User: What chemical problem does this site on a bacterial acyltransferase pose for a binder?

Model: The target's N-terminal stretch mixes greasy side chains with charged ones and exposed backbone. A binder has to cover the nonpolar patches while giving any polar group it buries a partner to replace water. All structures and binding outcomes here are computed predictions, with no measurement behind them.

User: I am starting from a 90-residue helical minibinder.

Target: MKLRGHLDGLAVASDFRCDGDCWLGIYREGGKISIETGVRASGPLIVTSVSSVEIGRDSLFGPNVMITDHYHGDSRREEVYETPPSDRTLHSPGPITIGAQVQLGANTCVLSPAVVGTSVIVGANSVVKGHLSARHVYVGSPARKVISKQRPTSQ

Starting binder: SWVRRKFRRIRRRVRTFAFLLNRADPDNYEDLITGIENQLRALKRVYRQYIRLSGRSGPDPDEEFRSLYRQLRRALRRFRRLARRRRRRR

Folding the sequences together gives this model.
Amino acid sequence: MKLRGHLDGLAVASDFRCDGDCWLGIYREGGKISIETGVRASGPLIVTSVSSVEIGRDSLFGPNVMITDHYHGDSRREEVYETPPSDRTLHSPGPITIGAQVQLGANTCVLSPAVVGTSVIVGANSVVKGHLSARHVYVGSPARKVISKQRPTSQ
Amino acid sequence: SWVRRKFRRIRRRVRTFAFLLNRADPDNYEDLITGIENQLRALKRVYRQYIRLSGRSGPDPDEEFRSLYRQLRRALRRFRRLARRRRRRR
């Protein structure tokens, strides 16, 4: 397990399990990563924060999941383009909150800001941003709600 | 109360350090030592604020403080020992 930066921002439940490589990094004083009880990841897992990343209980992650709450620079400001990315101050558009019993498929990337509701299922190779309503399936890049057929056609 | 919330937060950190004792990369031992020292300072600060503001009424924060203090000291000793062993192998 590789740890980087401000480690006093980590709060990891003692039963957290990652079967592959795990990288947890906090790159600003006051930043936080919280992993609640029952979380399991196949690995590799990358979680990086300058603001806040919370991962709710009993969530399950497939391989190659990345969760990051920041970028190099605030792209909404014209001044950001005057320096190379490596020289830009890290900027977070907001926190990431992943609810309880969330399933993230393989190669999913979660970007900020994000609120992933309880029992959301995210399909493989998805990019998650914004609000994902609880108890729904999301797929794609960007991830969108899967609309299921609910009723048989009758005459 | 704010005291119980602060103690709960510190307790979560203590549990995190216990989880990390056998899982962290040895390159992280010095940073974990620093993190534990920061939590010891925070714990003492919360306790002093409680005594100043509350007097002796309310829950028994002395027991919570002593319990967390001992746990943090144990974690600190273990990581310092691990860090010393790593230096001797070089």

What does T16S do, in the binder's first helix?

Model: It makes a better predicted binder and becomes the parent sequence, on which the next changes are made. Thr16 packs against the target's Leu10, Ala11 and Val12 and hydrogen-bonds to the Val12 backbone. Serine keeps that bond and gives up the Leu10 contact. Dropping the methyl group may let the helix settle differently: the binder's Leu20, Arg23 and Ala24 gain contacts, although its Phe19 loses one.

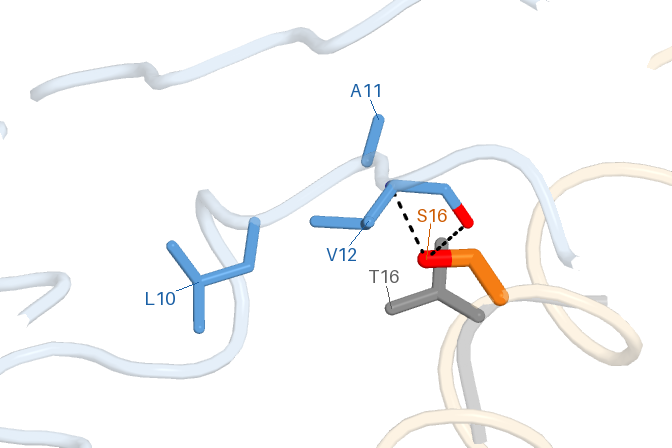
T16S beside target Leu10, Ala11 and Val12, with the old side chain gray, the new one orange and target residues blue. In every panel, a dashed line is a polar contact in that particular model; the text goes by what most predictions agree on, which may be fewer bonds.

User: And F17Y, one position along?

Model: This mutant is a far poorer predicted binder. Phe17 rests against the target's Asp8, but with tyrosine the complex has no reliable predicted arrangement. The added hydroxyl may be hard to accommodate, though there are no dependable contacts to confirm that. Phe17 stays.

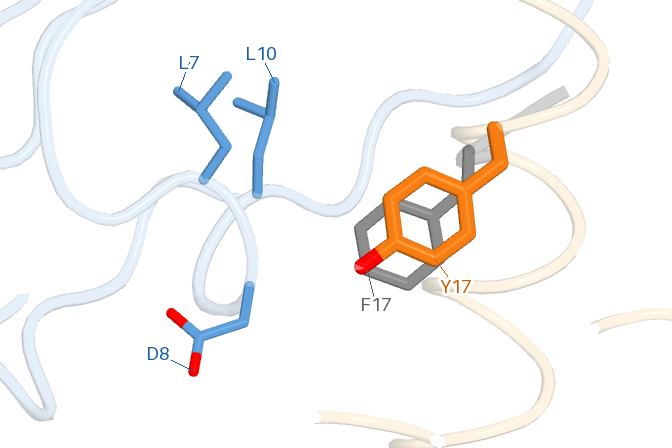
F17Y with target Leu7, Asp8 and Leu10.

User: What about R23A, in the loop after the first helix?

Model: The result is a poorer predicted binder, so Arg23 remains. Both residues pack on the target's Met1, while the binder's Asn28 loses contact with target Leu7. The long side chain may help position the loop, but the contacts give no clear explanation.

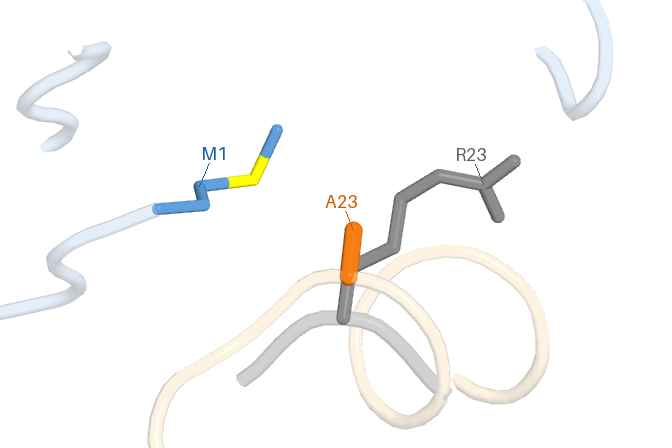
R23A next to target Met1.

User: How does R13H fare, back in the first helix?

Model: Histidine gives a much poorer predicted binder and is dropped. Arg13 hydrogen-bonds to the backbone of the target's Asp8, whereas His13 only grazes Asp8, Leu10 and Ala11. The rigid ring probably cannot aim a donor at that backbone.

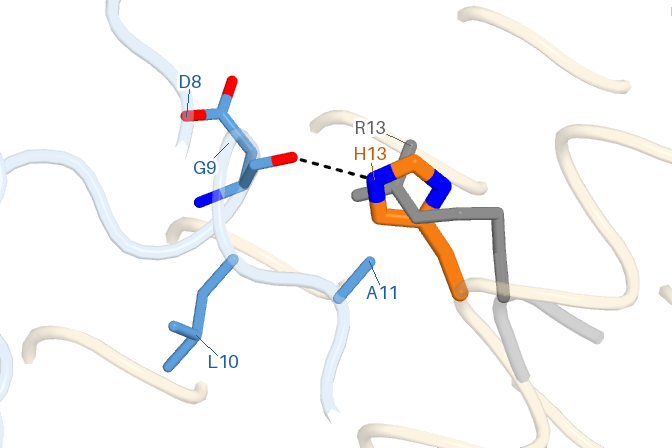
R13H among target Asp8, Gly9, Leu10 and Ala11.

User: What happens with N28S, in the second helix?

Model: That mutant is a far better predicted binder and is the new parent sequence. Asn28 hydrogen-bonds to the backbone of the target's Leu3 and packs on Leu3 and Leu7. Serine keeps both Leu3 interactions, lets go of Leu7 and adds a hydrogen bond to target Arg4. A compact hydroxyl serving two partners plausibly suits this strand, though contacts also shift around the binder's Arg13, Phe17 and Leu20.

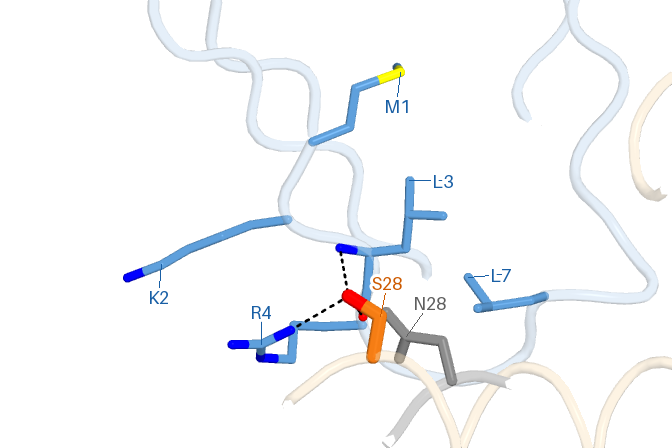
N28S with target Met1, Lys2, Leu3, Arg4 and Leu7.

User: And R9F, earlier in the first helix?

Model: It is an equally good predicted binder, or nearly so. Neither side chain makes lasting contact with the target, so the ring presumably has nothing to cover. The parent sequence keeps Arg9.

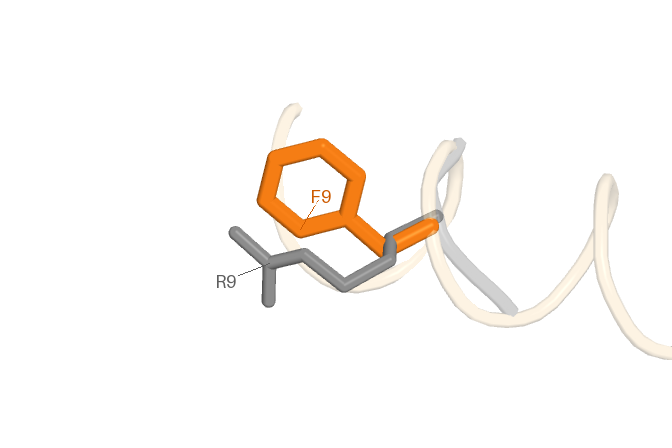
R9F, with no target residue near enough to draw.

User: What does D31Y do in the second helix?

Model: Predicted binding hardly moves, and Asp31 stays. Aspartate packs on the target's Arg4 and Leu7 and hydrogen-bonds to the Gly5 backbone. Tyrosine packs on all three but loses the bond, so the extra surface may just offset that loss.

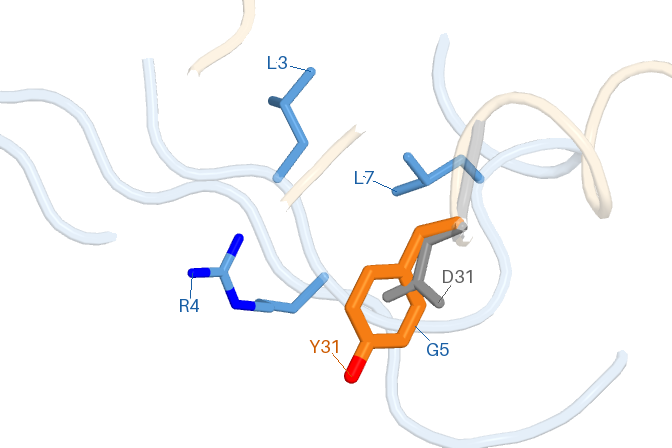
D31Y with target Leu3, Arg4, Gly5 and Leu7.

User: How about L20F, in the first helix?

Model: This is a comparable predicted binder and is not carried forward. Leu20 covers the target's Met1 and Leu3, and phenylalanine extends to Leu10 and Val12 as well. However, the binder's Ser16 loses its packing on Ala11 and Val12, which suggests the larger ring trades one set of contacts for another.

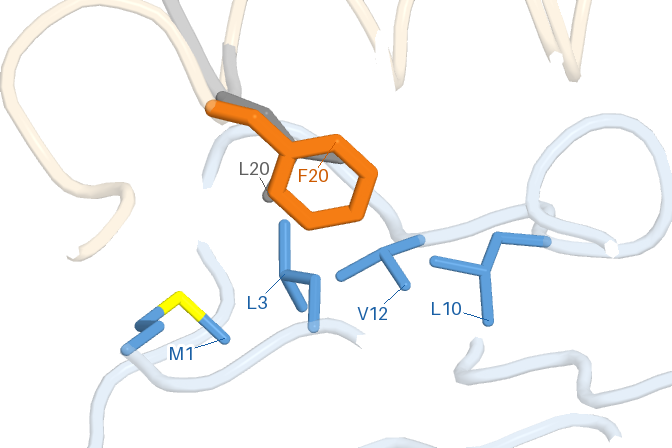
L20F facing target Met1, Leu3, Leu10 and Val12.

User: And its neighbor, with F19L?

Model: Leucine makes a poorer predicted binder, so Phe19 is retained. Both touch the target's Val12 and Ser14, but the smaller side chain may cover them less well. The binder's Asp25 also loses its salt bridge to target Arg4 and its packing on Lys2, and its Ser16 stops packing on Val12. A new hydrogen bond from binder Arg23 to the target's Phe16 backbone apparently does not compensate.

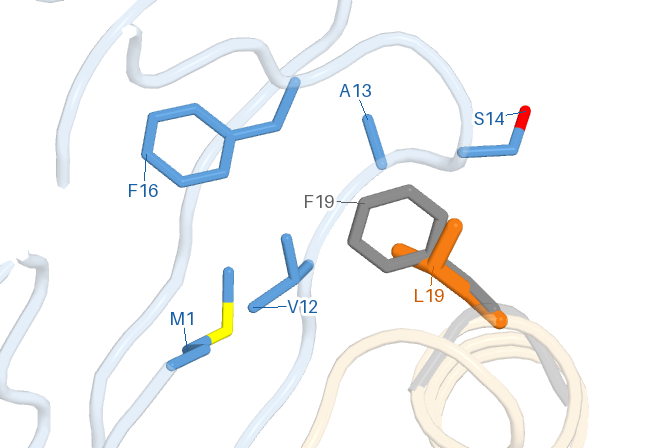
F19L with target Met1, Val12, Ala13, Ser14 and Phe16.

User: What comes of D27E, in the second helix?

Model: It is neither a better nor a poorer predicted binder, and Asp27 stays. Either acid only brushes the target's Arg4, so the longer reach yields no salt bridge.

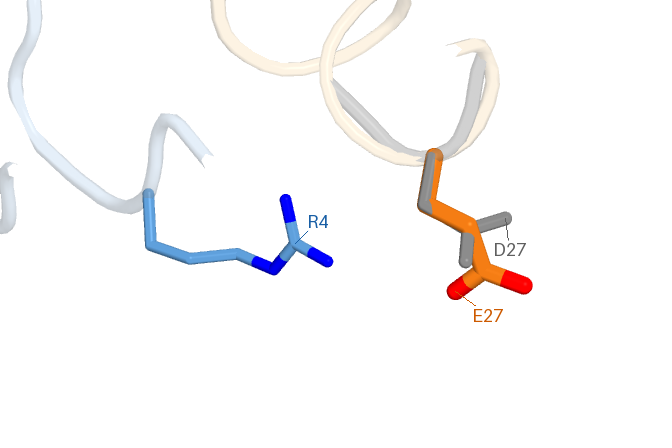
D27E near target Arg4.

User: And S67D, in the third helix?

Model: The mutant is about as good a predicted binder as the parent sequence, which keeps Ser67. Neither residue engages the target, so the added charge has no partner there.

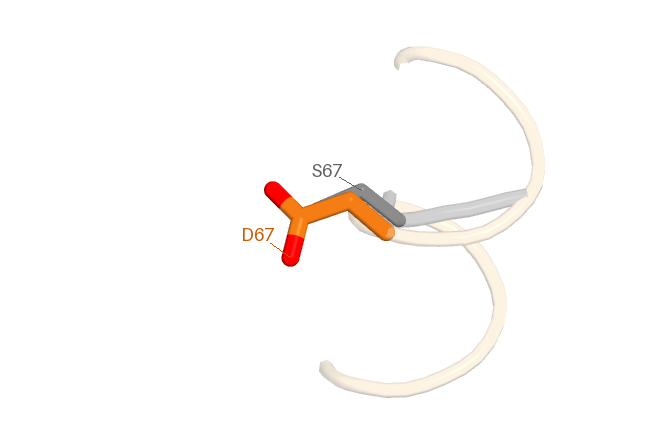
S67D, with no target residue within drawing range.

User: What about N22R, in the loop?

Model: Predicted binding is essentially unchanged, and Asn22 remains. Although the next residue contacts the target, neither asparagine nor arginine holds on to it from this position.

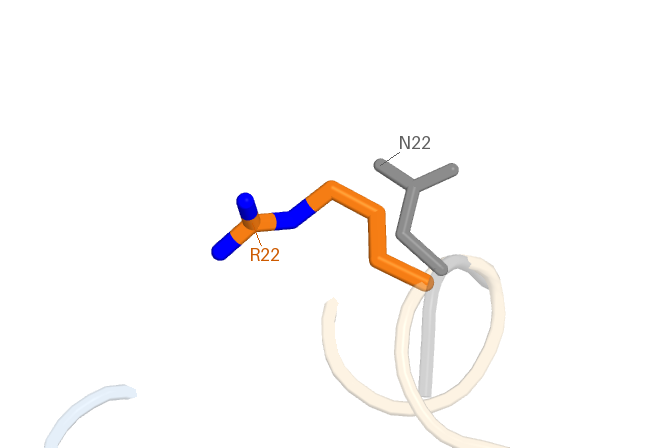
N22R, with no target residue close enough to show.

User: How does R13N fare in the first helix?

Model: It yields a better predicted binder and takes over as the parent sequence. Arg13 bonds to the target's Asp8 backbone and packs on Asp8 and Gly9, but lies near the like-charged Lys32. Asparagine removes that pairing and hydrogen-bonds to the backbones of Leu7, Asp8 and Leu10. This seems to outweigh the loss of binder Ser16's packing and binder Asn38's bond to Asp8. Histidine also replaced the arginine, in an earlier parent sequence, and did badly, so backbone bonding probably matters more than shedding the charge.

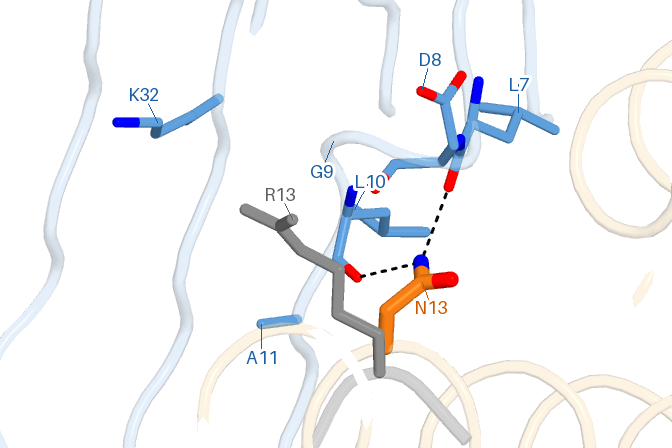
R13N with target Leu7, Asp8, Gly9, Leu10, Ala11 and Lys32.

User: With Asn13 in place, what does D31Y do?

Model: It is again a similar predicted binder, and Asp31 is kept. As before, tyrosine exchanges the hydrogen bond to the target's Gly5 backbone for packing, while still touching Arg4 and Leu7.

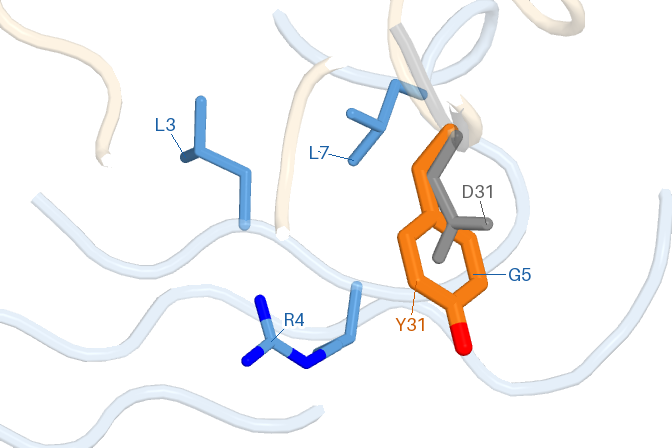
D31Y in the Asn13 background, with target Leu3, Arg4, Gly5 and Leu7.

User: And L20F in this background?

Model: Phenylalanine gives about as good a predicted binder as leucine, which stays. The ring again adds the target's Leu10 and Val12 to Met1 and Leu3. This time no contacts are lost elsewhere, so the earlier trade-off cannot be the whole explanation.

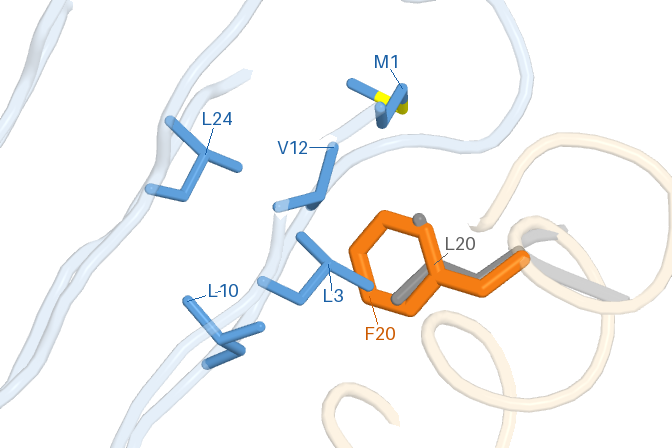
L20F in the Asn13 background, with target Met1, Leu3, Leu10, Val12 and Leu24.

User: Which design is best overall?

Model: R13N/T16S/N28S is a far better predicted binder than the starting design, and its interface is modelled with confidence.

Final binder: SWVRRKFRRIRRNVRSFAFLLNRADPDSYEDLITGIENQLRALKRVYRQYIRLSGRSGPDPDEEFRSLYRQLRRALRRFRRLARRRRRRR

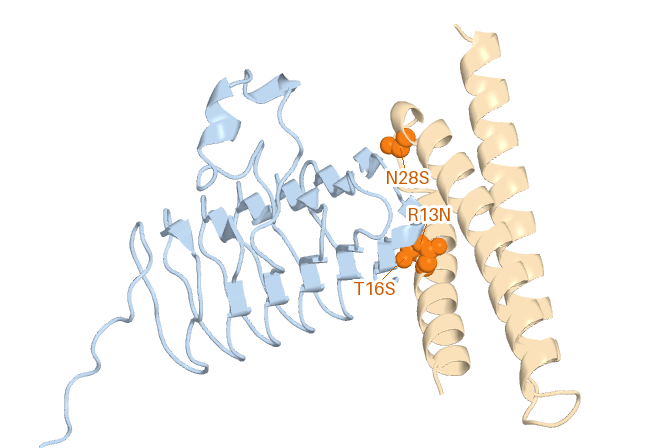
The final complex, with the target pale blue, the binder pale orange and the changed side chains as orange spheres.

User: So what does this target want from a binder?

Model: The predictions favor small polar side chains that reach its backbone: Asn13 for target Leu7, Asp8 and Leu10, Ser16 for Val12, and Ser28 for Leu3, with a further bond to Arg4.

They also favor nonpolar cover alongside those bonds. The binder's Phe17 rests on target Leu7, its Phe19 spans Met1, Val12, Ser14 and Phe16, and position 20 covers Met1 and Leu3 with either leucine or phenylalanine. Arg23 is preferred to alanine beside Met1. Salt bridges from binder Arg12 to target Glu36 and binder Asp25 to target Arg4 flank the site, though neither position is varied.

The changes at binder positions 9, 22, 27, 31 and 67 offer no predicted gain. The predictions argue against leucine at 19 and alanine at 23, and most strongly against histidine at 13 and tyrosine at 17.